# A nanobody against a Psychrobacter glutaredoxin

The target was a glutaredoxin family protein from Psychrobacter: MYDDNIEVLRARVIAASTSLNSTENNNQWWLLGTSGCHLCDIAEQILAQFQSVQPITYQNVDIAEFDEALMMDFATSIPVILTPSKRLDYPFSVMDLQQLLAHN

The starting design was a nanobody of 122 residues: QVQLQESGGGLVQAGGSLRLSCAASGTISDFNLMGWYRQAPGKEREFVATIWYGGKAKYADSVKGRFTISRDNAKNTVYLQMNSLKPEDTAVYYCAVFRRGYTPPSGKNSYWGQGTQVTVSS

Computed backbone of the complex, before any changes:
């Protein structure tokens, strides 16, 4: 069952991103971050570890592309994983990712 | 803790230039996004410019082409070069830093300077 707030949030992210579109990315996991974000690099390493044991895919989404208002909604929370139904803010572990996948 | 010290404000004639500086204390990983905001008397604080650690910058429409934000990551310092200044730019300019502040227990995620007055005479 989807959270209505997540569906609205994903639509805002699609509208604000230059790399996403609603037809190709609607069921993907997104890693919201930006270049030069130390914790975002750590999150990518955790996701890579998770991918070695689970066949998930995700797209990097650069929040620096967003308009200022939406960018600031994430600026102090990144890295953030946004699935079709859930939001997961750092810190997270591989076990948190398994739980996220199980409830997706 | 993050401490911010702004400098570079003052009085300048229209058409002139000023360069604001803001040095932030703390580790470089604490300052993912730095920026400048301003507040004129009787008005709400408004966005001027921001810059990410990686160098991507964003500007308010009212200052695009006249103001340039930059940062020196080695010095934890953000700059605002203000050219072609107008009386409408008169305001107190605030430095801000925004960091990923997760530390058990949770810390502050935004820090603001005391402000520096910029006055542009016609």
């Amino acid at each position: 069952m989807y959270d209505d707030n997540i569906e609205v949030l994903r639509a805002r992210v699609i509208a604000a991103s230059t790399s996403l579109n609603s037809t190709e990315n609607n069921n993907q996991w997104w890693l919201l971050g930006t270049s030069g974000c130390h914790l975002c690099d750590i999150a990518e390493q955790i996701l890579a570890q998770f991918q070695s044991v689970q066949p998930i895919t995700y797209q990097n989404v650069d929040i620096a592309e967003f308009d200022e208002a939406l960018m600031m909604d994430f600026a102090t929370s990144i890295p953030v994983i946004l699935t079709p139904s859930k939001r997961l803010d750092y810190p997270f572990s591989v076990m948190d990712l398994q739980q996220l996948l199980a409830h997706n | 803790q993050v401490q911010l010290q702004e400098s570079g404000g003052g009085l300048v004639q229209a058409g002139g230039s000023l360069r604001l500086s803001c040095a932030a204390s703390g580790t470089i990983s604490d300052f993912n996004l730095m920026g400048w905001y301003r507040q004129a008397p009787g008005k709400e604080r408004e966005f001027v410019a921001t810059i990410w650690y990686g160098g991507k910058a964003k500007y308010a429409d009212s200052v695009k082409g006249r103001f340039t934000i930059s940062r020196d990551n080695a010095k934890n310092t953000v700059y605002l070069q203000m050219n072609s200044l107008k009386p409408e730019d008169t305001a107190v300019y605030y430095c801000a830093v925004f960091r990923r502040g997760y530390t058990p227990p949770s810390g502050k995620n935004s820090y603001w300077g005391q402000g520096t007055q910029v006055t542009v005479s016609s």

The site on the target took in Thr34 to Leu39, where a loop enters a helix, a largely helical stretch from Asp62 to Pro79, and a loop bearing Tyr90 and Pro91. Numbering is sequential along each chain and follows no antibody scheme. Nothing was tested at the bench, so all structures and effects on binding are predictions. Each variant was compared with the template, the best design up to that point.

## CDR3 and the tip of CDR1

The first mutation, T103Y, replaced a CDR3 threonine that had no lasting contact with the target. It was predicted to be neutral. The tyrosine found no regular partner either, so its larger ring apparently had little to contribute.

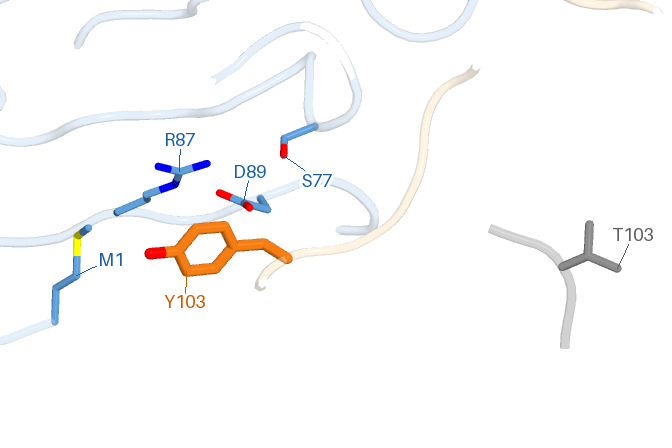
T103Y near target Met1, Ser77, Arg87 and Asp89, with the old side chain gray, the new one orange and target residues blue. The close-ups each come from a single predicted structure, whose polar contacts are dashed; the discussion ignores those that don't recur across predictions.

R100F changed a much busier CDR3 residue. Arg100 lay against the target's Leu39, Ser77 and Ile78 and hydrogen-bonded to the backbone of Ser77, Ile78 and Tyr90. The variant ranked lower. Phenylalanine, which cannot make those bonds, settled against Met72, Ala75, Thr76 and Ile78, and the pose shifted. Binder Leu33 lost Met72, while binder Trp52 lost Ala75 and Ile78, suggesting that the ring was accommodated at their expense.

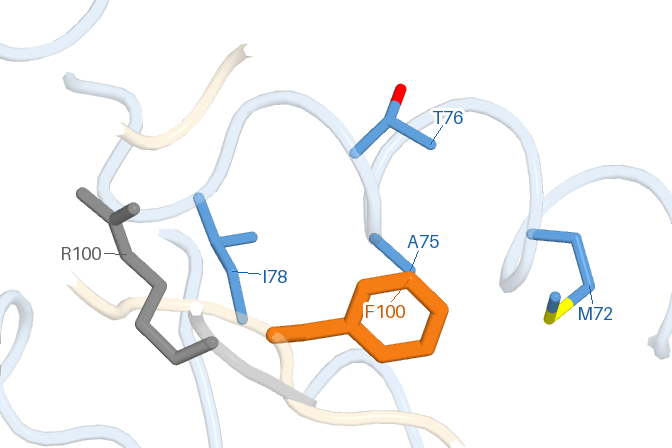
R100F with target Met72, Ala75, Thr76 and Ile78, the old binder overlaid on the new pose.

In CDR1, S29T added a methyl group to a serine that did not engage the target. The ranking held steady. Threonine also stayed clear, as expected for a small change outside the interface.

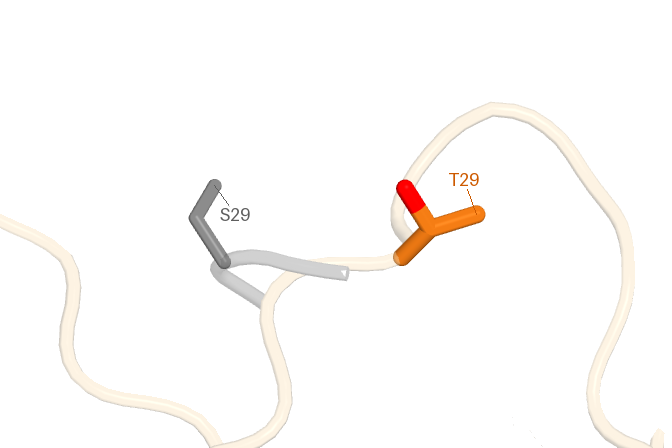
S29T, with no target residue near enough to draw.

## CDR2 and the target's helical stretch

W52I replaced the CDR2 tryptophan that rested on target Thr34, Ile63, Ala64, Met71, Ala75 and Ile78. The predicted effect was strongly negative, and the complex could no longer be modelled with confidence. Isoleucine is hydrophobic too, but probably too small to span this broad, mostly nonpolar patch.

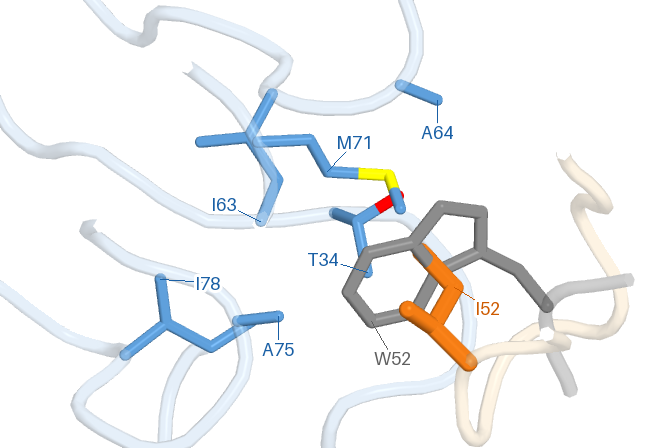
W52I with target Thr34, Ile63, Ala64, Met71, Ala75 and Ile78.

K58E reversed the charge of a CDR2 lysine that hydrogen-bonded to the backbone of target Ala64 and Phe66 and lay along Glu68 and Met71. This variant ranked far lower, with no reliable placement on the target. Glutamate cannot donate hydrogen bonds to backbone carbonyls, and the acidic neighborhood of Glu65, Asp67 and Glu68 would likely repel it.

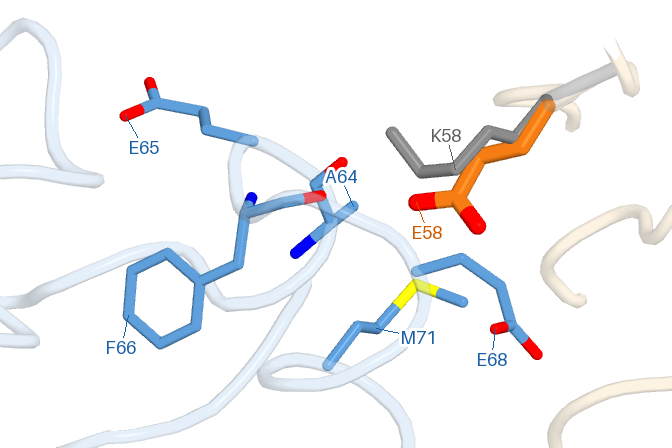
K58E overlaid on the earlier pose, with target Ala64, Glu65, Phe66, Glu68 and Met71.

W52F put a smaller aromatic ring on the patch that tryptophan covered from target Thr34 to Ile78. It was predicted to be deleterious. Phenylalanine kept Thr34, Ile63, Ala64 and Met71 but fell short of Ala75 and Ile78. Elsewhere, binder Asn32 gained a hydrogen bond to the Ala75 backbone, and binder Lys58 lost Glu68. A flat ring seemed to preserve the fit, with tryptophan's extra reach needed to complete it.

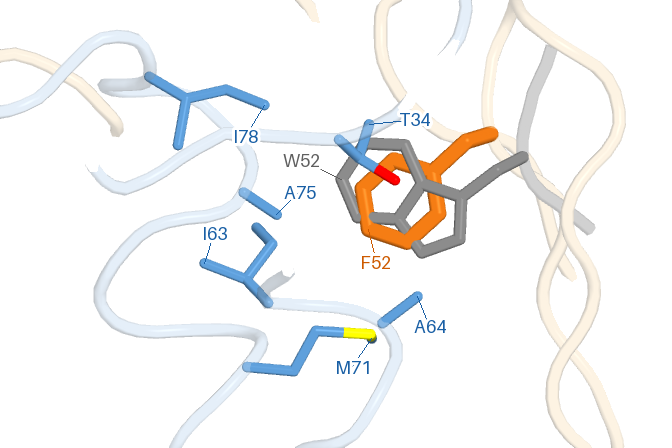
W52F with target Thr34, Ile63, Ala64, Met71, Ala75 and Ile78.

## Around the target's Pro91, Met72 and Asp62

Y102R exchanged a CDR3 tyrosine that leaned on target Pro91 for arginine. The predicted effect was negligible. Arginine leaned on Leu39 instead, and binder Lys58 picked up Asp67. One peripheral contact had apparently substituted for another, and the template kept its tyrosine.

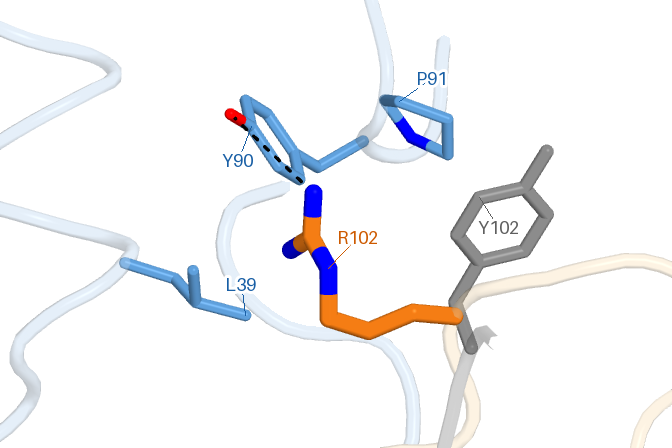
Y102R with target Leu39, Tyr90 and Pro91.

L33F enlarged the CDR1 leucine that sat against target Met72. The variant ranked much lower, and its binding mode was uncertain. Although aromatic rings often pair well with methionine, this space may have been too tight for one.

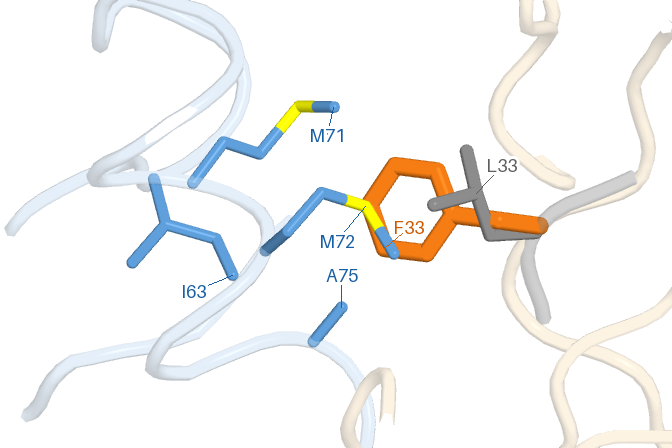
L33F overlaid on the earlier pose, with target Ile63, Met71, Met72 and Ala75.

In CDR2, K56H altered a lysine that formed a salt bridge with target Asp62 and touched Ala64. The predicted effect was negative, and no dependable pose emerged. Histidine is shorter and mostly uncharged at neutral pH, so it probably could not maintain the salt bridge.

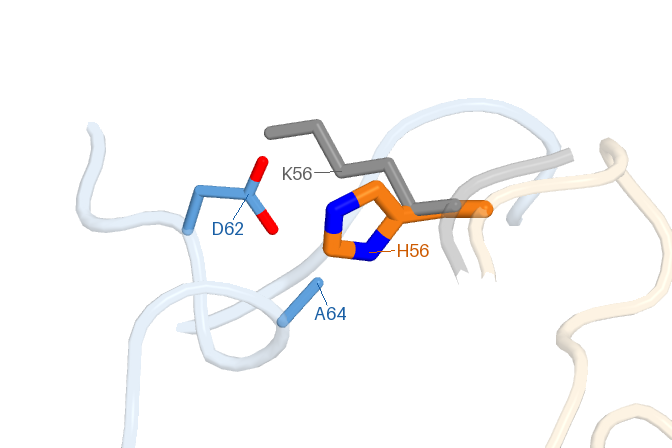
K56H with target Asp62 and Ala64.

L33K brought a charge to the leucine's place against target Met72. It was predicted to be strongly deleterious, again without a trustworthy complex. Burying an amine on a nonpolar surface is costly. Taken with the phenylalanine result, this suggested that the position needed a hydrophobic side chain of modest size.

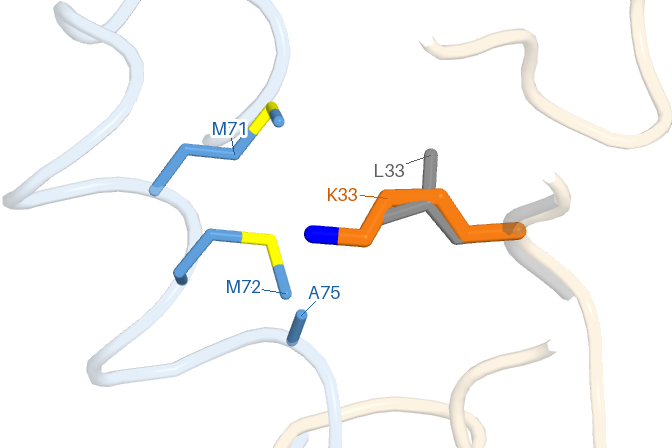
L33K overlaid on the earlier pose, with target Met71, Met72 and Ala75.

Next door, N32Y replaced a CDR1 asparagine with no persistent target contact. The variant ranked lower. Tyrosine did reach target His38, both pressing against it and hydrogen-bonding to it, but binder Lys58 lost Met71 and binder Arg100 lost its bond to the Ser77 backbone. The new contact at the edge may have cost more in the center than it was worth.

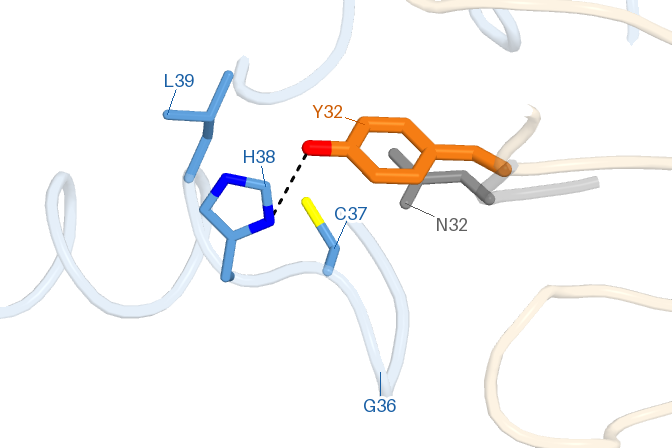
N32Y with target Gly36, Cys37, His38 and Leu39.

## The surface from Met71 to Ile78

R100P removed the arginine that touched target Leu39, Ser77 and Ile78 and bonded to the target's backbone. This mutation was predicted to be neutral. Proline retained contact with Leu39 and Ile78 but made none of the hydrogen bonds. Those bonds therefore looked dispensable, perhaps because a compact, rigid residue compensated by steadying the loop. Arginine stayed in the template.

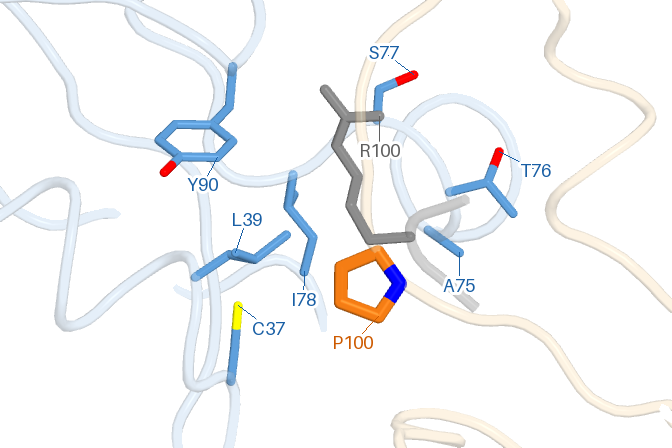
R100P with target Cys37, Leu39, Ala75, Thr76, Ser77, Ile78 and Tyr90.

W52V placed a short, branched side chain where tryptophan covered target Ile63, Met71 and their neighbors. The ranking fell sharply, and the nanobody could not be positioned reliably. Like isoleucine, valine presumably left much of the patch uncovered.

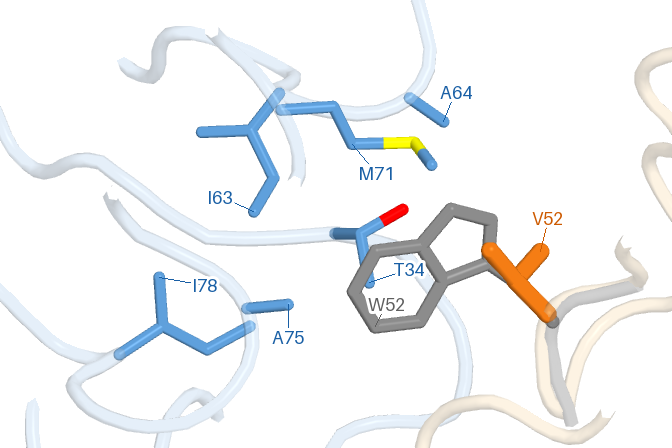
W52V overlaid on the earlier pose, with target Thr34, Ile63, Ala64, Met71, Ala75 and Ile78.

F98L changed the CDR3 phenylalanine that lay across target Met72 and Thr76. The predicted effect was strongly negative, leaving the pose in doubt. Leucine kept the nonpolar character, so the missing ingredient was likely the ring's size and flat face.

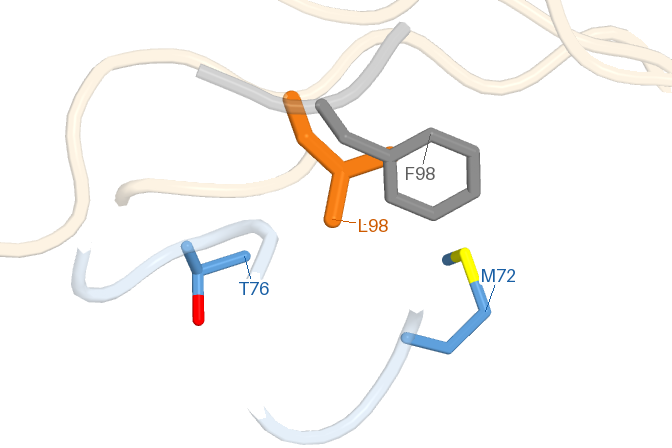
F98L with target Met72 and Thr76.

R100L put leucine in place of the arginine bonded to the backbone of target Ser77, Ile78 and Tyr90. It ranked far lower and gave no convincing complex. Lost hydrogen bonds alone could not explain this, since proline had lacked them too. More plausibly, a bulky, wholly nonpolar side chain, whether leucine or phenylalanine, fitted poorly beside this stretch of backbone.

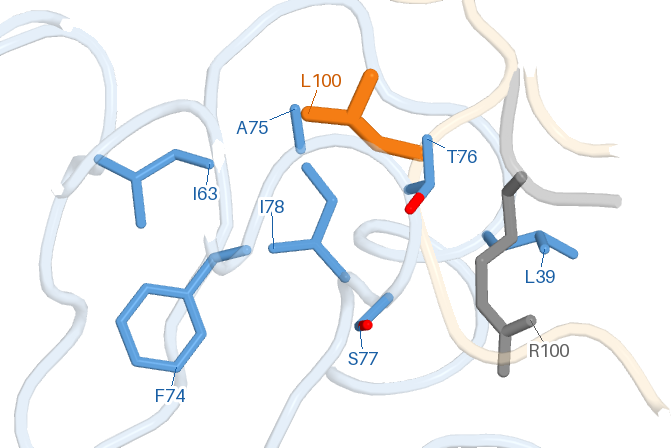
R100L overlaid on the earlier pose, with target Leu39, Ile63 and Phe74 through Ile78.

W52M offered a long, flexible side chain to the tryptophan's patch around target Ile63, Met71 and Ile78. The prediction was strongly deleterious, with no well-defined pose. Methionine thus fared like isoleucine and valine, supporting the idea that this surface called for a broad aromatic face.

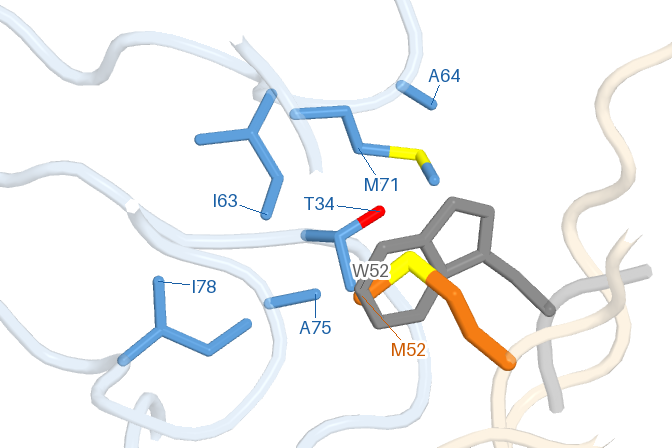
W52M with target Thr34, Ile63, Ala64, Met71, Ala75 and Ile78.

## The target's backbone at Gly36 and Ile78

Y53R replaced the CDR2 tyrosine that rested on target Gly36. The variant ranked higher and became the template. Arginine rested on Gly36 as well, while binder Arg100 lost its bond to the Ser77 backbone, so the contacts did not explain the gain. A positive charge may simply have suited this acidic target.

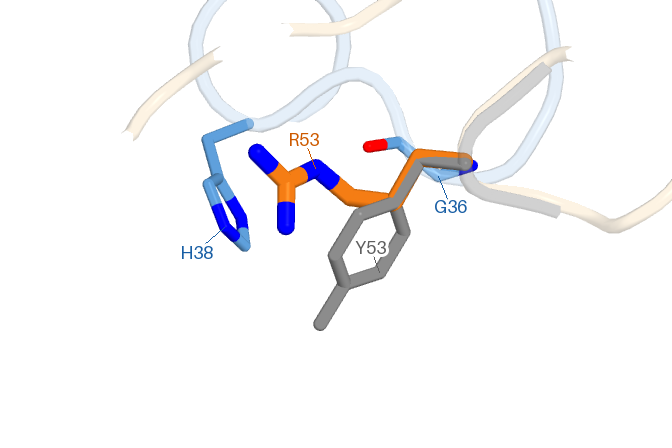
Y53R with target Gly36 and His38.

R100N was made on the template carrying Y53R, where Arg100 touched target Leu39, Thr76 and Ser77 and bonded to the Tyr90 backbone. It was predicted to be beneficial and was kept. Asparagine nestled against Thr76 and Ile78 and hydrogen-bonded to the Ile78 backbone. Its binder neighbor Gly101 now formed backbone-to-backbone hydrogen bonds with Thr76 and Ile78. Binder Lys58 also gained Asp67, while binder Tyr102 lost a contact it had made with Leu39 in this template. The short, polar side chain probably let CDR3 approach closely enough for the main chains to pair.

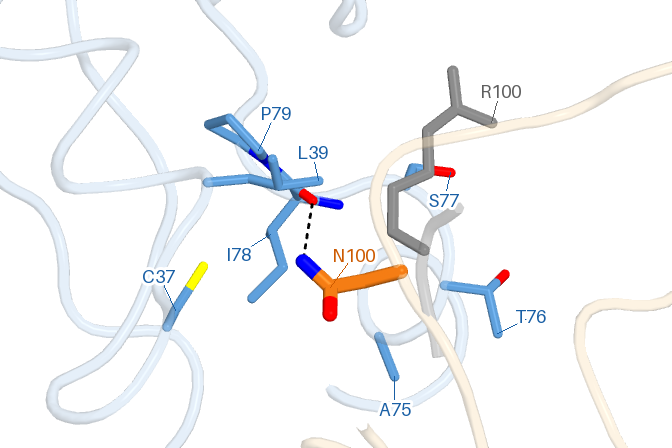
R100N with target Cys37, Leu39 and Ala75 through Pro79.

## What the target asks of a binder

The best design overall carried Y53R and R100N: QVQLQESGGGLVQAGGSLRLSCAASGTISDFNLMGWYRQAPGKEREFVATIWRGGKAKYADSVKGRFTISRDNAKNTVYLQMNSLKPEDTAVYYCAVFRNGYTPPSGKNSYWGQGTQVTVSS

It ranked far higher than the starting design, and its interface was predicted with confidence. In this model, binder Arg53 hydrogen-bonded to the backbone of target Gly36.

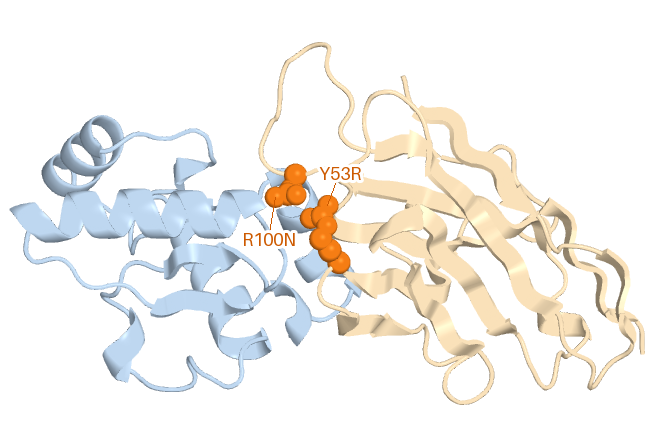
The final complex, target pale blue and binder pale orange, with the side chains changed from the start as orange spheres.

The predictions favored a closely fitted nonpolar core. Binder Trp52 covered the patch around target Ile63, Met71, Ala75 and Ile78, while binder Leu33 and Phe98 met target Met72 with a modest aliphatic side chain and an aromatic ring, respectively. Beside that core they favored lysines, with binder Lys56 facing Asp62 and Lys58 bonding to the backbone of Ala64 and Phe66. Along the target's exposed backbone, they preferred arginine at binder position 53 and a short, polar asparagine at 100, which accompanied main-chain pairing through Gly101. Binder positions 29, 102 and 103 tolerated the mutations tried.

The changes to avoid, on these predictions, were a smaller residue at binder position 52 or 98, a ring or charge at 33, loss of the positive charge at 56 or its reversal at 58, and a bulky hydrophobe at 100. Tyrosine at 32 was also disfavored, a reminder that a new contact has to be judged by what happens to the rest of the interface.